Scientist: The target is a GNAT family N-acetyltransferase from Pseudomonadota: MSSDRAHPSAASPLPLSPDGRGKGPPAEGSGKGEGDAIHYRDTTPADLPAIDALFRDSFVATFGHLYRPADLAAFLGKFTPEAWAEEFATPGVAIRIAEDAEGLLGYCKIGPVTLPVEPGPPAIELRQLYLDARGKGSGAAQALIDWAVETARAQAAERIVLSVYVDNHRAKRFYARLGFREIGIYHFRVGDHLDEDRLMSLDL

The starting nanobody, numbered sequentially, is: EVQLVESGGGLVQAGGSLRLFCAASGFTVSRYYMAWLRQAPGKRREWVALILKLGYTFYADSVKDRFTISRDNAKNTVSLQMNSLKPEDTAIYFCARLGTSSRYLWGQGTQVTVSS

Backbone model:
């Protein structure tokens, strides 16, 4: 379960924080043997189609029931291959993936702050954190967040900020356990539907 | 042993319909993100339709409301129903299993030609 909402970046890198029903650390990971090892690496452009598919699958599984089909279609239609490539090429944007022998288990995307947080110490935005069902309970969510923290510190950031859907209680508990605290409200649009998200911040 | 084999292509008049099939072996289609792509002469390969593990579907704007991707788990196949065909739909159509860069899988494709 991912803790986040993805934001389209077709015209600009507008923020989509992890707002999904992501991690709470959920159920069992993978089996044993050759496919047990989880590998973490930086994303390349060739990875973006699989990342997009995982995003769509996780978003629909977590939030699809909240929206009219037209609103969901309008929202997801902004995540074109060109939009992903443009965001990925933007300075300060980085994507880390978790994968095993069977494929992608999850990813984390960070970038420059676009959320309406108050001015303050330098910050990085956690834009997306999504896991496949096989990645839940595997330690992948924690490893991806550790990467985001390390990367933020390497960029001299003093905070990580995100937004999370108000009723995504599992994600809010996950981020709270990591030290994120709520700092405000953000309104997130899916087509004509307007959701309420909570802004959260982690001091580094 | 892991393969995708497309079939069902052919010549069809504009306004007509055609159904493509993709047979998968060596893996279960419902465990993966499956897609149809196409490549017209002299153009880049472009995505056409996507079906997610949970069965949700997405389409390129150029084919929306005319094409339907579906999956038959019992036969381990993915299909593409193409209606209201236009000459611009002429291309080699590929079935694909999406994956990170080294795990992408696609077949040899099937030719669709739409005559005006």
């Amino acid at each position: 379960m991912s803790s986040d909402r993805a934001h389209p970046s077709a015209a600009s890198p507008l923020p989509l924080s992890p707002d999904g029903r992501g991690k709470g650390p959920p159920a069992e990971g993978s089996g044993k043997g050759e496919g047990d090892a989880i590998h973490y690496r930086d994303t390349t452009p060739a990875d973006l189609p699989a990342i997009d598919a995982l995003f769509r699958d996780s978003f629909v599984a977590t939030f699809g029931h909240l929206y009219r089909p037209a609103d969901l279609a309008a929202f997801l239609g902004k995540f074109t291959p060109e939009a992903w490539a443009e965001e990925f090429a933007t300075p300060g944007v980085a994507i880390r993936i978790a994968e095993d022998a069977e494929g992608l288990l999850g990813y984390c995307k960070i970038g420059p702050v676009t959320l309406p947080v108050e001015p303050g110490p330098p910050a990085i935005e956690l834009r997306q954190l999504y896991l496949d069902a096989r990645g839940k309970g595997s330690g992948a969510a924690q490893a991806l967040i550790d990467w985001a923290v390390e990367t933020a510190r390497a960029q001299a950031a003093e905070r990580i900020v995100l937004s999370v859907y108000v009723d995504n209680h599992r994600a809010k508990r996950f981020y709270a356990r990591l030290g994120f605290r709520e700092i405000g409200i953000y309104h997130f649009r899916v087509g004509d539907h307007l959701d309420e998200d909570r802004l959260m911040s982690l001091d580094l | 042993e892991v393969q995708l084999v497309e079939s069902g292509g052919g010549l069809v008049q504009a306004g007509g319909s055609l159904r493509l099939f993709c047979a998968a072996s060596g893996f279960t289609v419902s465990r993966y993100y499956m897609a149809w792509l196409r490549q017209a002469p002299g153009k880049r390969r472009e995505w056409v339709a996507l079906i997610l593990k949970l069965g949700y579907t997405f389409y390129a704007d150029s084919v929306k409301d005319r094409f339907t991707i579906s999956r038959d788990n019992a036969k381990n196949t993915v299909s593409l129903q193409m209606n209201s065909l236009k000459p611009e739909d002429t291309a080699i159509y590929f079935c694909a299993r999406l994956g990170t860069s080294s795990r992408y899988l696609w077949g040899q494709g099937t030719q669709v030609t739409v005559s005006s």

Colleague: All structures and binding effects here are predicted by computation, not measured in a laboratory.

Scientist: What does T100Y in the binder's CDR3 do?

Colleague: It is predicted to be very damaging. T100 rests against target D47, I97 and L104 and hydrogen-bonds to E99. With tyrosine, no reliable binding pose emerges, perhaps because the ring is too bulky for that niche.

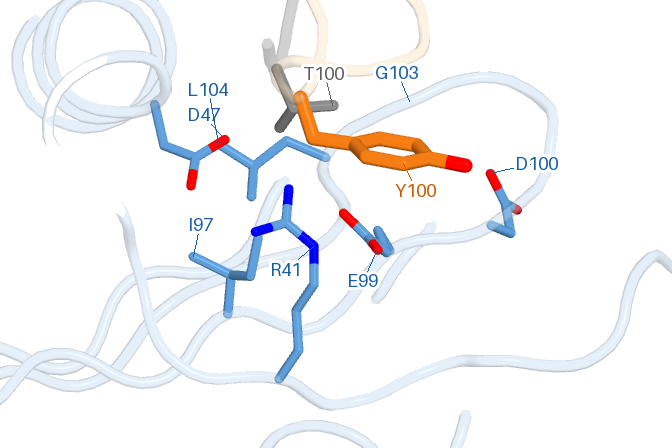
T100Y near target D47, I97, E99 and L104, with the old side chain gray, the new one orange and target residues blue. Only one of the repeated predictions is pictured each time, with dashes for its possible hydrogen bonds; the discussion ignores those that don't recur across predictions.

Scientist: And Y32L, in CDR1?

Colleague: This variant badly underperforms the starting design in silico, and its placement becomes uncertain. Y32 only grazes target E102, so its contacts don't explain the loss. The ring may support the binder's own loops.

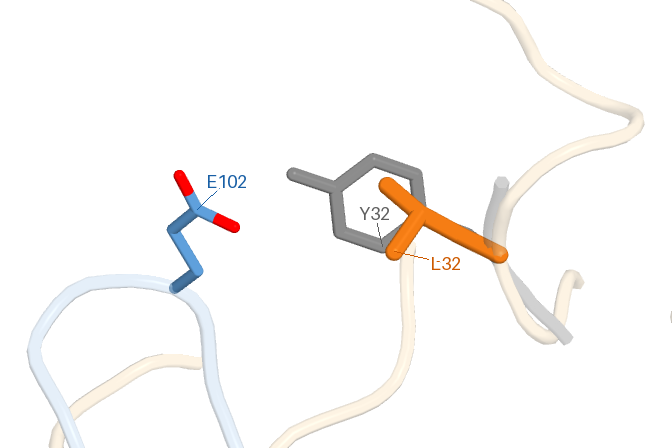
Y32L beside target E102.

Scientist: What about F58A, in CDR2?

Colleague: It gives a far poorer predicted binder, with no dependable pose. F58 lies against target R56 and L76, and alanine's methyl group is probably too small to replace that broad nonpolar contact.

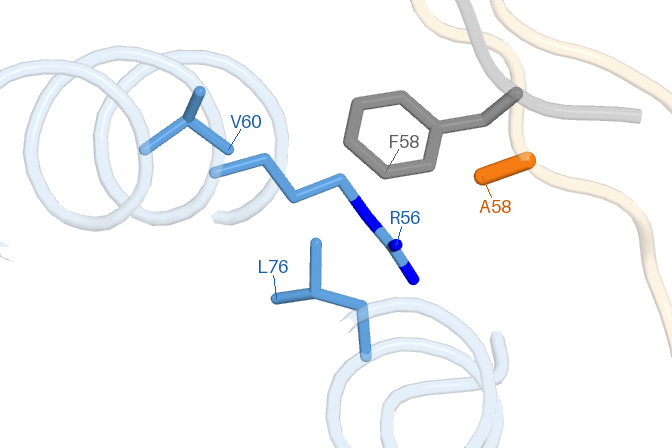
F58A near target R56, V60 and L76.

Scientist: How does L52I+L54M+S101A fare?

Colleague: It is predicted to be highly advantageous and becomes the best design so far. In CDR2, I52 keeps leucine's contacts with target R56 and D57. Where L54 reached only target A61, the longer, flexible M54 also covers V60 and gains a backbone hydrogen bond to D57. In CDR3, alanine retains serine's backbone hydrogen bond to target D47, which needs no hydroxyl.

The binder also shifts, bringing its E1, L37 and L50 against target K23, L14 and A53, respectively. No single substitution can take the credit.

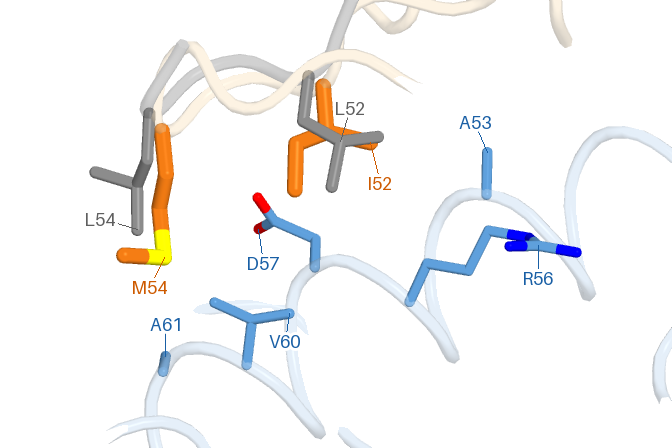
L52I+L54M near target R56, D57, V60 and A61.

Scientist: Building on that, what happens with K53R+R97L+R103W?

Colleague: The variant falls far behind in silico and has no trustworthy pose. Binder K53 forms a salt bridge with target D132, close to the like-charged R134, while binder R97 just brushes target P25. Binder R103 pairs with target E99 and hydrogen-bonds to the backbone of D100 and A101. Removing two positive charges near an acidic surface could matter, as could tryptophan's bulk, but the effects can't be separated.

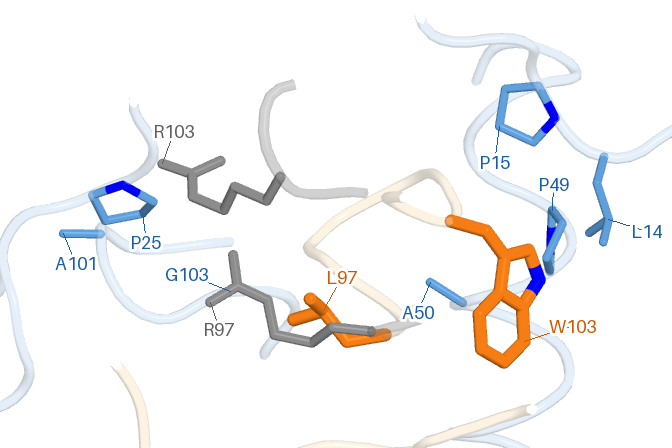
R103W+R97L laid onto the earlier design's pose, near target P25, P49, A101 and G103.

Scientist: What about Y33I, in CDR1?

Colleague: That is predicted to be severely damaging, leaving the binder without a convincing placement. Y33 lies across target A53, L54 and D57. A shorter, branched isoleucine probably cannot cover that helix as a flat ring does.

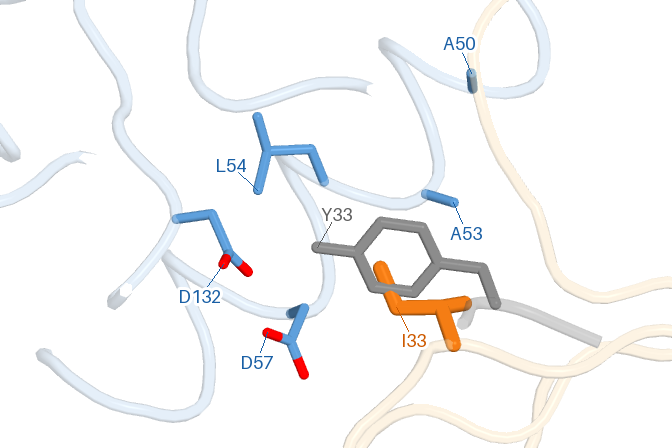
Y33I near target A53, L54 and D57.

Scientist: And Y56F+F58Y, in CDR2?

Colleague: Together they make a much poorer predicted binder. Binder position 56 still meets target V60, and position 58 still meets R56 and L76. The pose moves, however, and binder E1 and L37 lose their contacts. A new hydroxyl near the nonpolar target L76 might be costly, but the local contacts don't settle the cause.

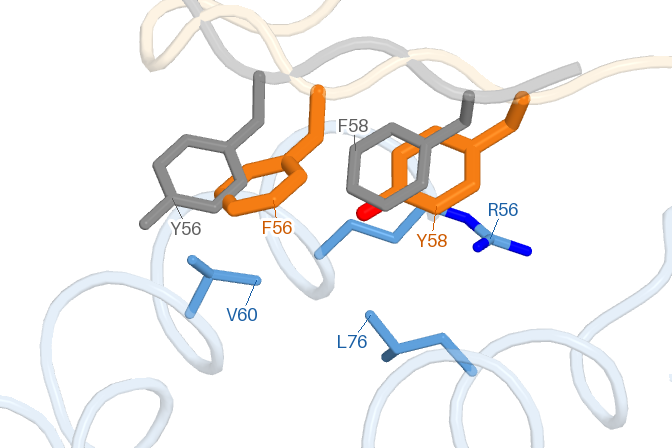
Y56F+F58Y near target R56, V60 and L76.

Scientist: What does G99M do in CDR3?

Colleague: It is predicted to be tolerated, with about the same result, so glycine stays. G99 skims target A46 and A50, whereas methionine reaches target E102 and G103. The binder shifts and loses contacts through its E1, L37 and Y104, which may offset the added packing.

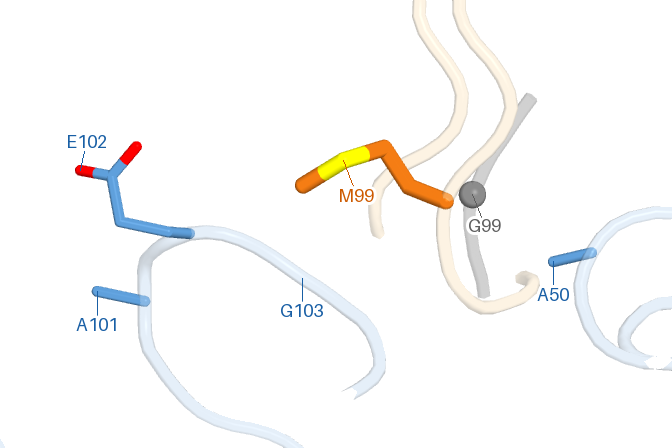
G99M near target A50, E102 and G103.

Scientist: How about T28N, in CDR1?

Colleague: It makes little difference in silico and isn't kept. Binder T28 hydrogen-bonds to target E28 through both backbone and side chain, while asparagine makes no lasting contact. Binder E1, Y104 and Q108 also lose contacts with the target's N-terminal stretch, suggesting that this region contributes little.

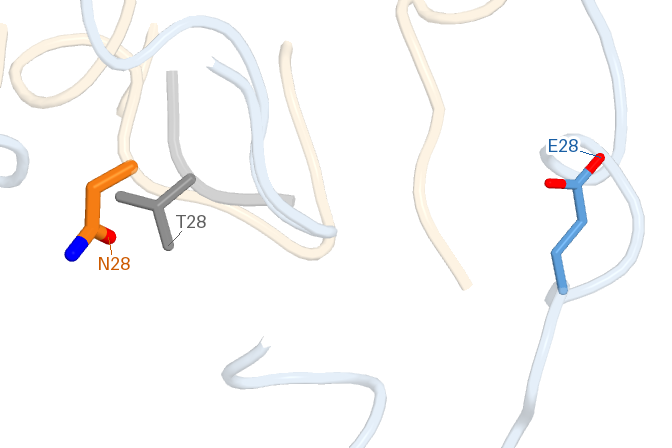
T28N beside target E28.

Scientist: And R31K+Y56K?

Colleague: The pair is predicted to be very damaging, and no clear pose remains. Binder R31 forms salt bridges with target E28 and E102, and binder Y56 covers target V60. Lysine keeps the charge at 31 but lacks arginine's forked hydrogen-bonding tip. At 56, it replaces a ring with a charge beside a nonpolar residue. Either could be responsible.

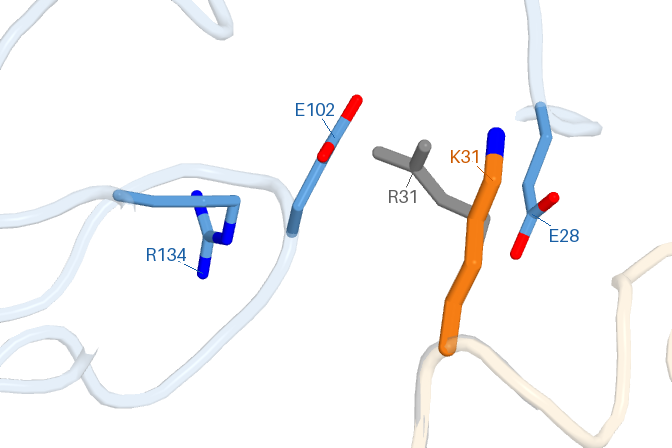
R31K laid onto the earlier design's pose, near target E28, E102 and R134.

Scientist: What comes of Y33F+I52L+M54L?

Colleague: It underperforms by a wide margin in silico. F33 keeps tyrosine's packing on target A53, L54 and D57, and L52 adds target A53 to its contacts with R56 and D57. Binder L54, though, retains only target A61, losing V60 and the backbone bond to D57, and the pose shifts. This fits a benefit from the earlier CDR2 substitutions, although the missing hydroxyl at 33 could also count.

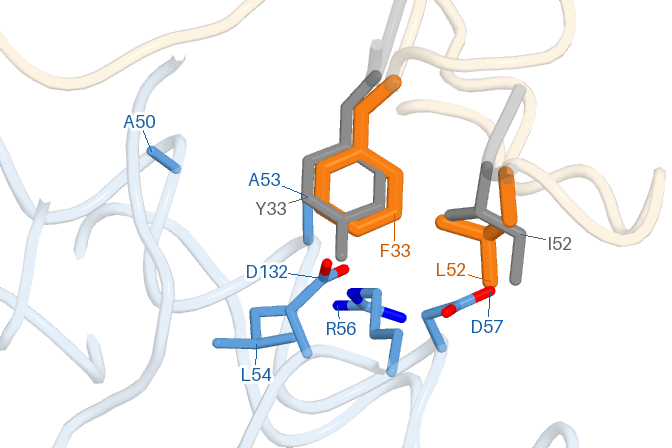
Y33F+I52L near target A53, L54, R56 and D57.

Scientist: What about Y33I+F58L+T100N?

Colleague: This is a far poorer predicted binder, with no credible pose. It removes the rings facing target A53, L54 and D57 and target R56 and L76, along with the threonine that bonds to target E99 and touches L104. Y33I is very damaging alone in the predictions, so we learn little about the other two.

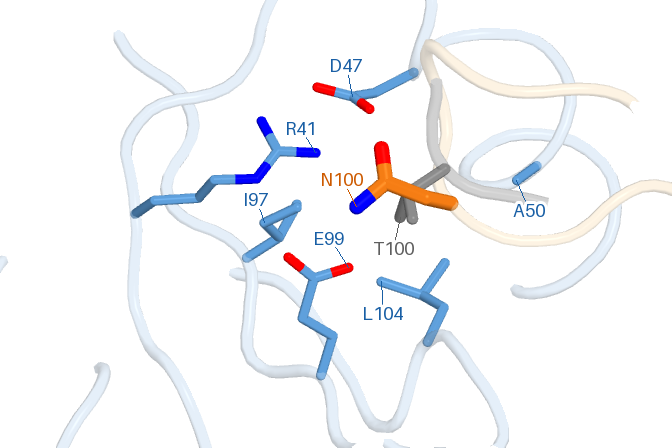
T100N laid onto the earlier design's pose, near target D47, I97, E99 and L104.

Scientist: And M54T+F58Y+S102D?

Colleague: The predicted effect is strongly damaging. T54 hydrogen-bonds to target D57 but gives up methionine's packing on V60 and A61. Y58 keeps the contacts with target R56 and L76, and neither serine nor aspartate at binder position 102 engages the target steadily. The pose shifts too. Lost nonpolar coverage is a plausible cause, but F58Y also appears in an earlier variant that fares poorly.

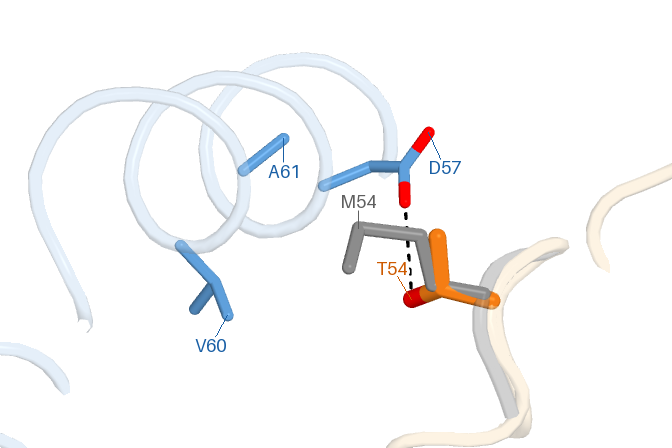
M54T near target D57, V60 and A61.

Scientist: What does R103S do in CDR3?

Colleague: It outperforms the best design so far in silico and takes its place. Serine gives up arginine's salt bridge with target E99 and its bonds to the target backbone, only grazing target A101 and G103. The binder resettles, and its S102 now hydrogen-bonds to E99, while its E1, L37 and Y104 lose contacts. The salt bridge seems dispensable, and the loop may sit better in this arrangement.

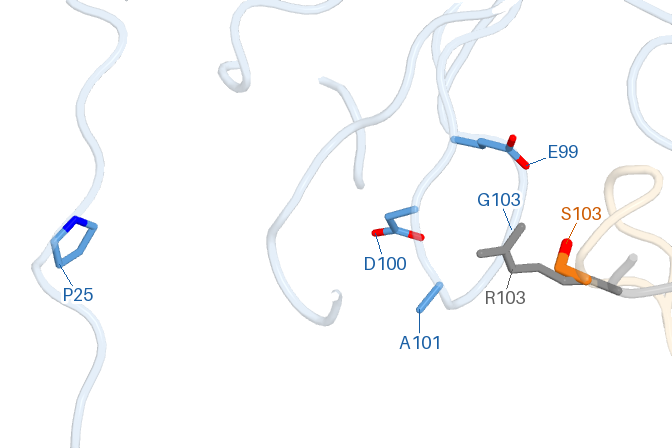
R103S near target E99, D100, A101 and G103.

Scientist: From there, what about S103R+Y104D?

Colleague: The pair gives a better predicted binder and is carried forward. The restored arginine bonds to the backbone of target D100 and rests on target A101 and G103, without its former salt bridge. D104, like the tyrosine, hardly reaches target A46. Binder G99 gains a backbone-to-backbone hydrogen bond with target L104, and binder A101 now packs against target A46.

Only Y104D separates this from the earlier best design with R103, so aspartate seems to help, perhaps by changing how CDR3 sits. Its own contacts don't explain the gain.

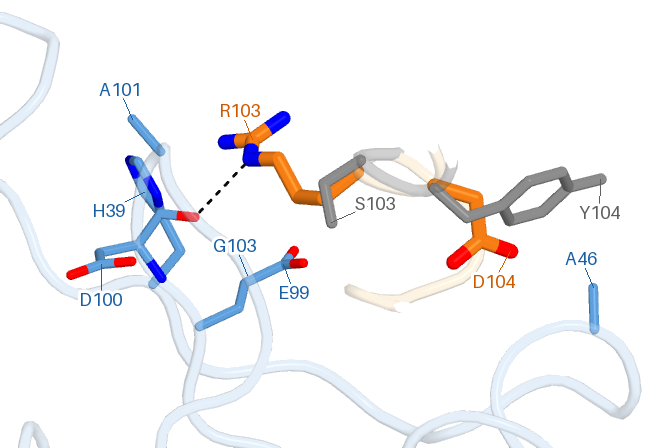
S103R+Y104D near target A46, D100, A101 and G103.

Scientist: And G99M+A101I?

Colleague: That variant greatly underperforms in silico and is dropped. M99 reaches target E102 and G103, but glycine's backbone bond to target L104 disappears, as does binder R103's contact with G103. I101 keeps alanine's contacts with target A46 and D47. Added bulk may disturb the loop. Although G99M is tolerated earlier, that design lacks the L104 bond, so isoleucine can't be blamed alone.

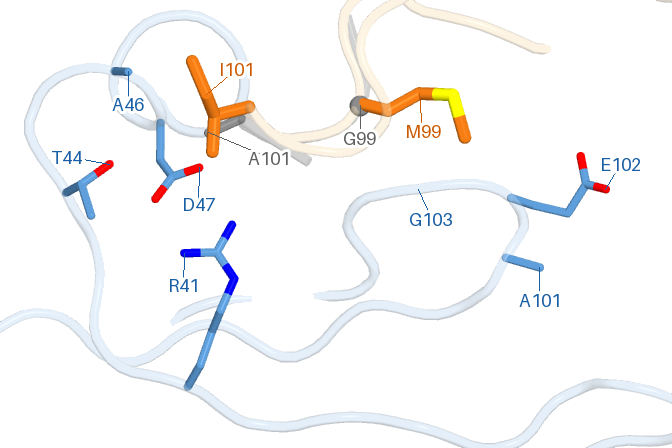
G99M+A101I near target A46, D47, E102 and G103.

Scientist: Which design is best overall?

Colleague: The one carrying L52I+L54M+S101A+Y104D. It is a far better predicted binder than the start, and its interface is modelled with confidence.

Its sequence is: EVQLVESGGGLVQAGGSLRLFCAASGFTVSRYYMAWLRQAPGKRREWVALIIKMGYTFYADSVKDRFTISRDNAKNTVSLQMNSLKPEDTAIYFCARLGTASRDLWGQGTQVTVSS

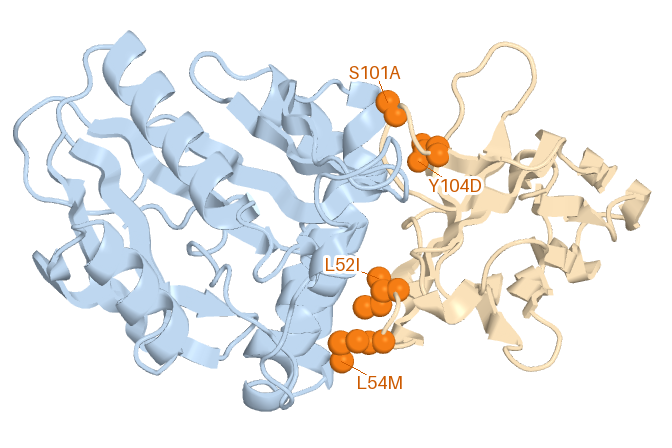
The final complex, with the target pale blue, the binder pale orange and side chains that differ from the start as orange spheres.

Scientist: So what does this target want from a binder?

Colleague: The predictions favor aromatic and nonpolar coverage of the target helix from A53 to A61. Binder Y33 covers target A53, L54 and D57, and binder F58 covers R56 and L76. Binder I52, M54 and Y56 extend this surface, though their individual contributions are unresolved. At its edge, binder K53 pairs with target D132.

In CDR3, they favor small residues at 99 to 101: glycine bonding to the backbone of target L104, threonine fitting against I97 and bonding to E99, and alanine beside A46 and D47. Binder R103 paired with D104 does best, and contacts with the target's N-terminal stretch look expendable.

The predictions argue against replacing the binder's rings at 32, 33 or 58 with smaller aliphatic side chains, putting a large ring at 100, or enlarging 99 and 101 together.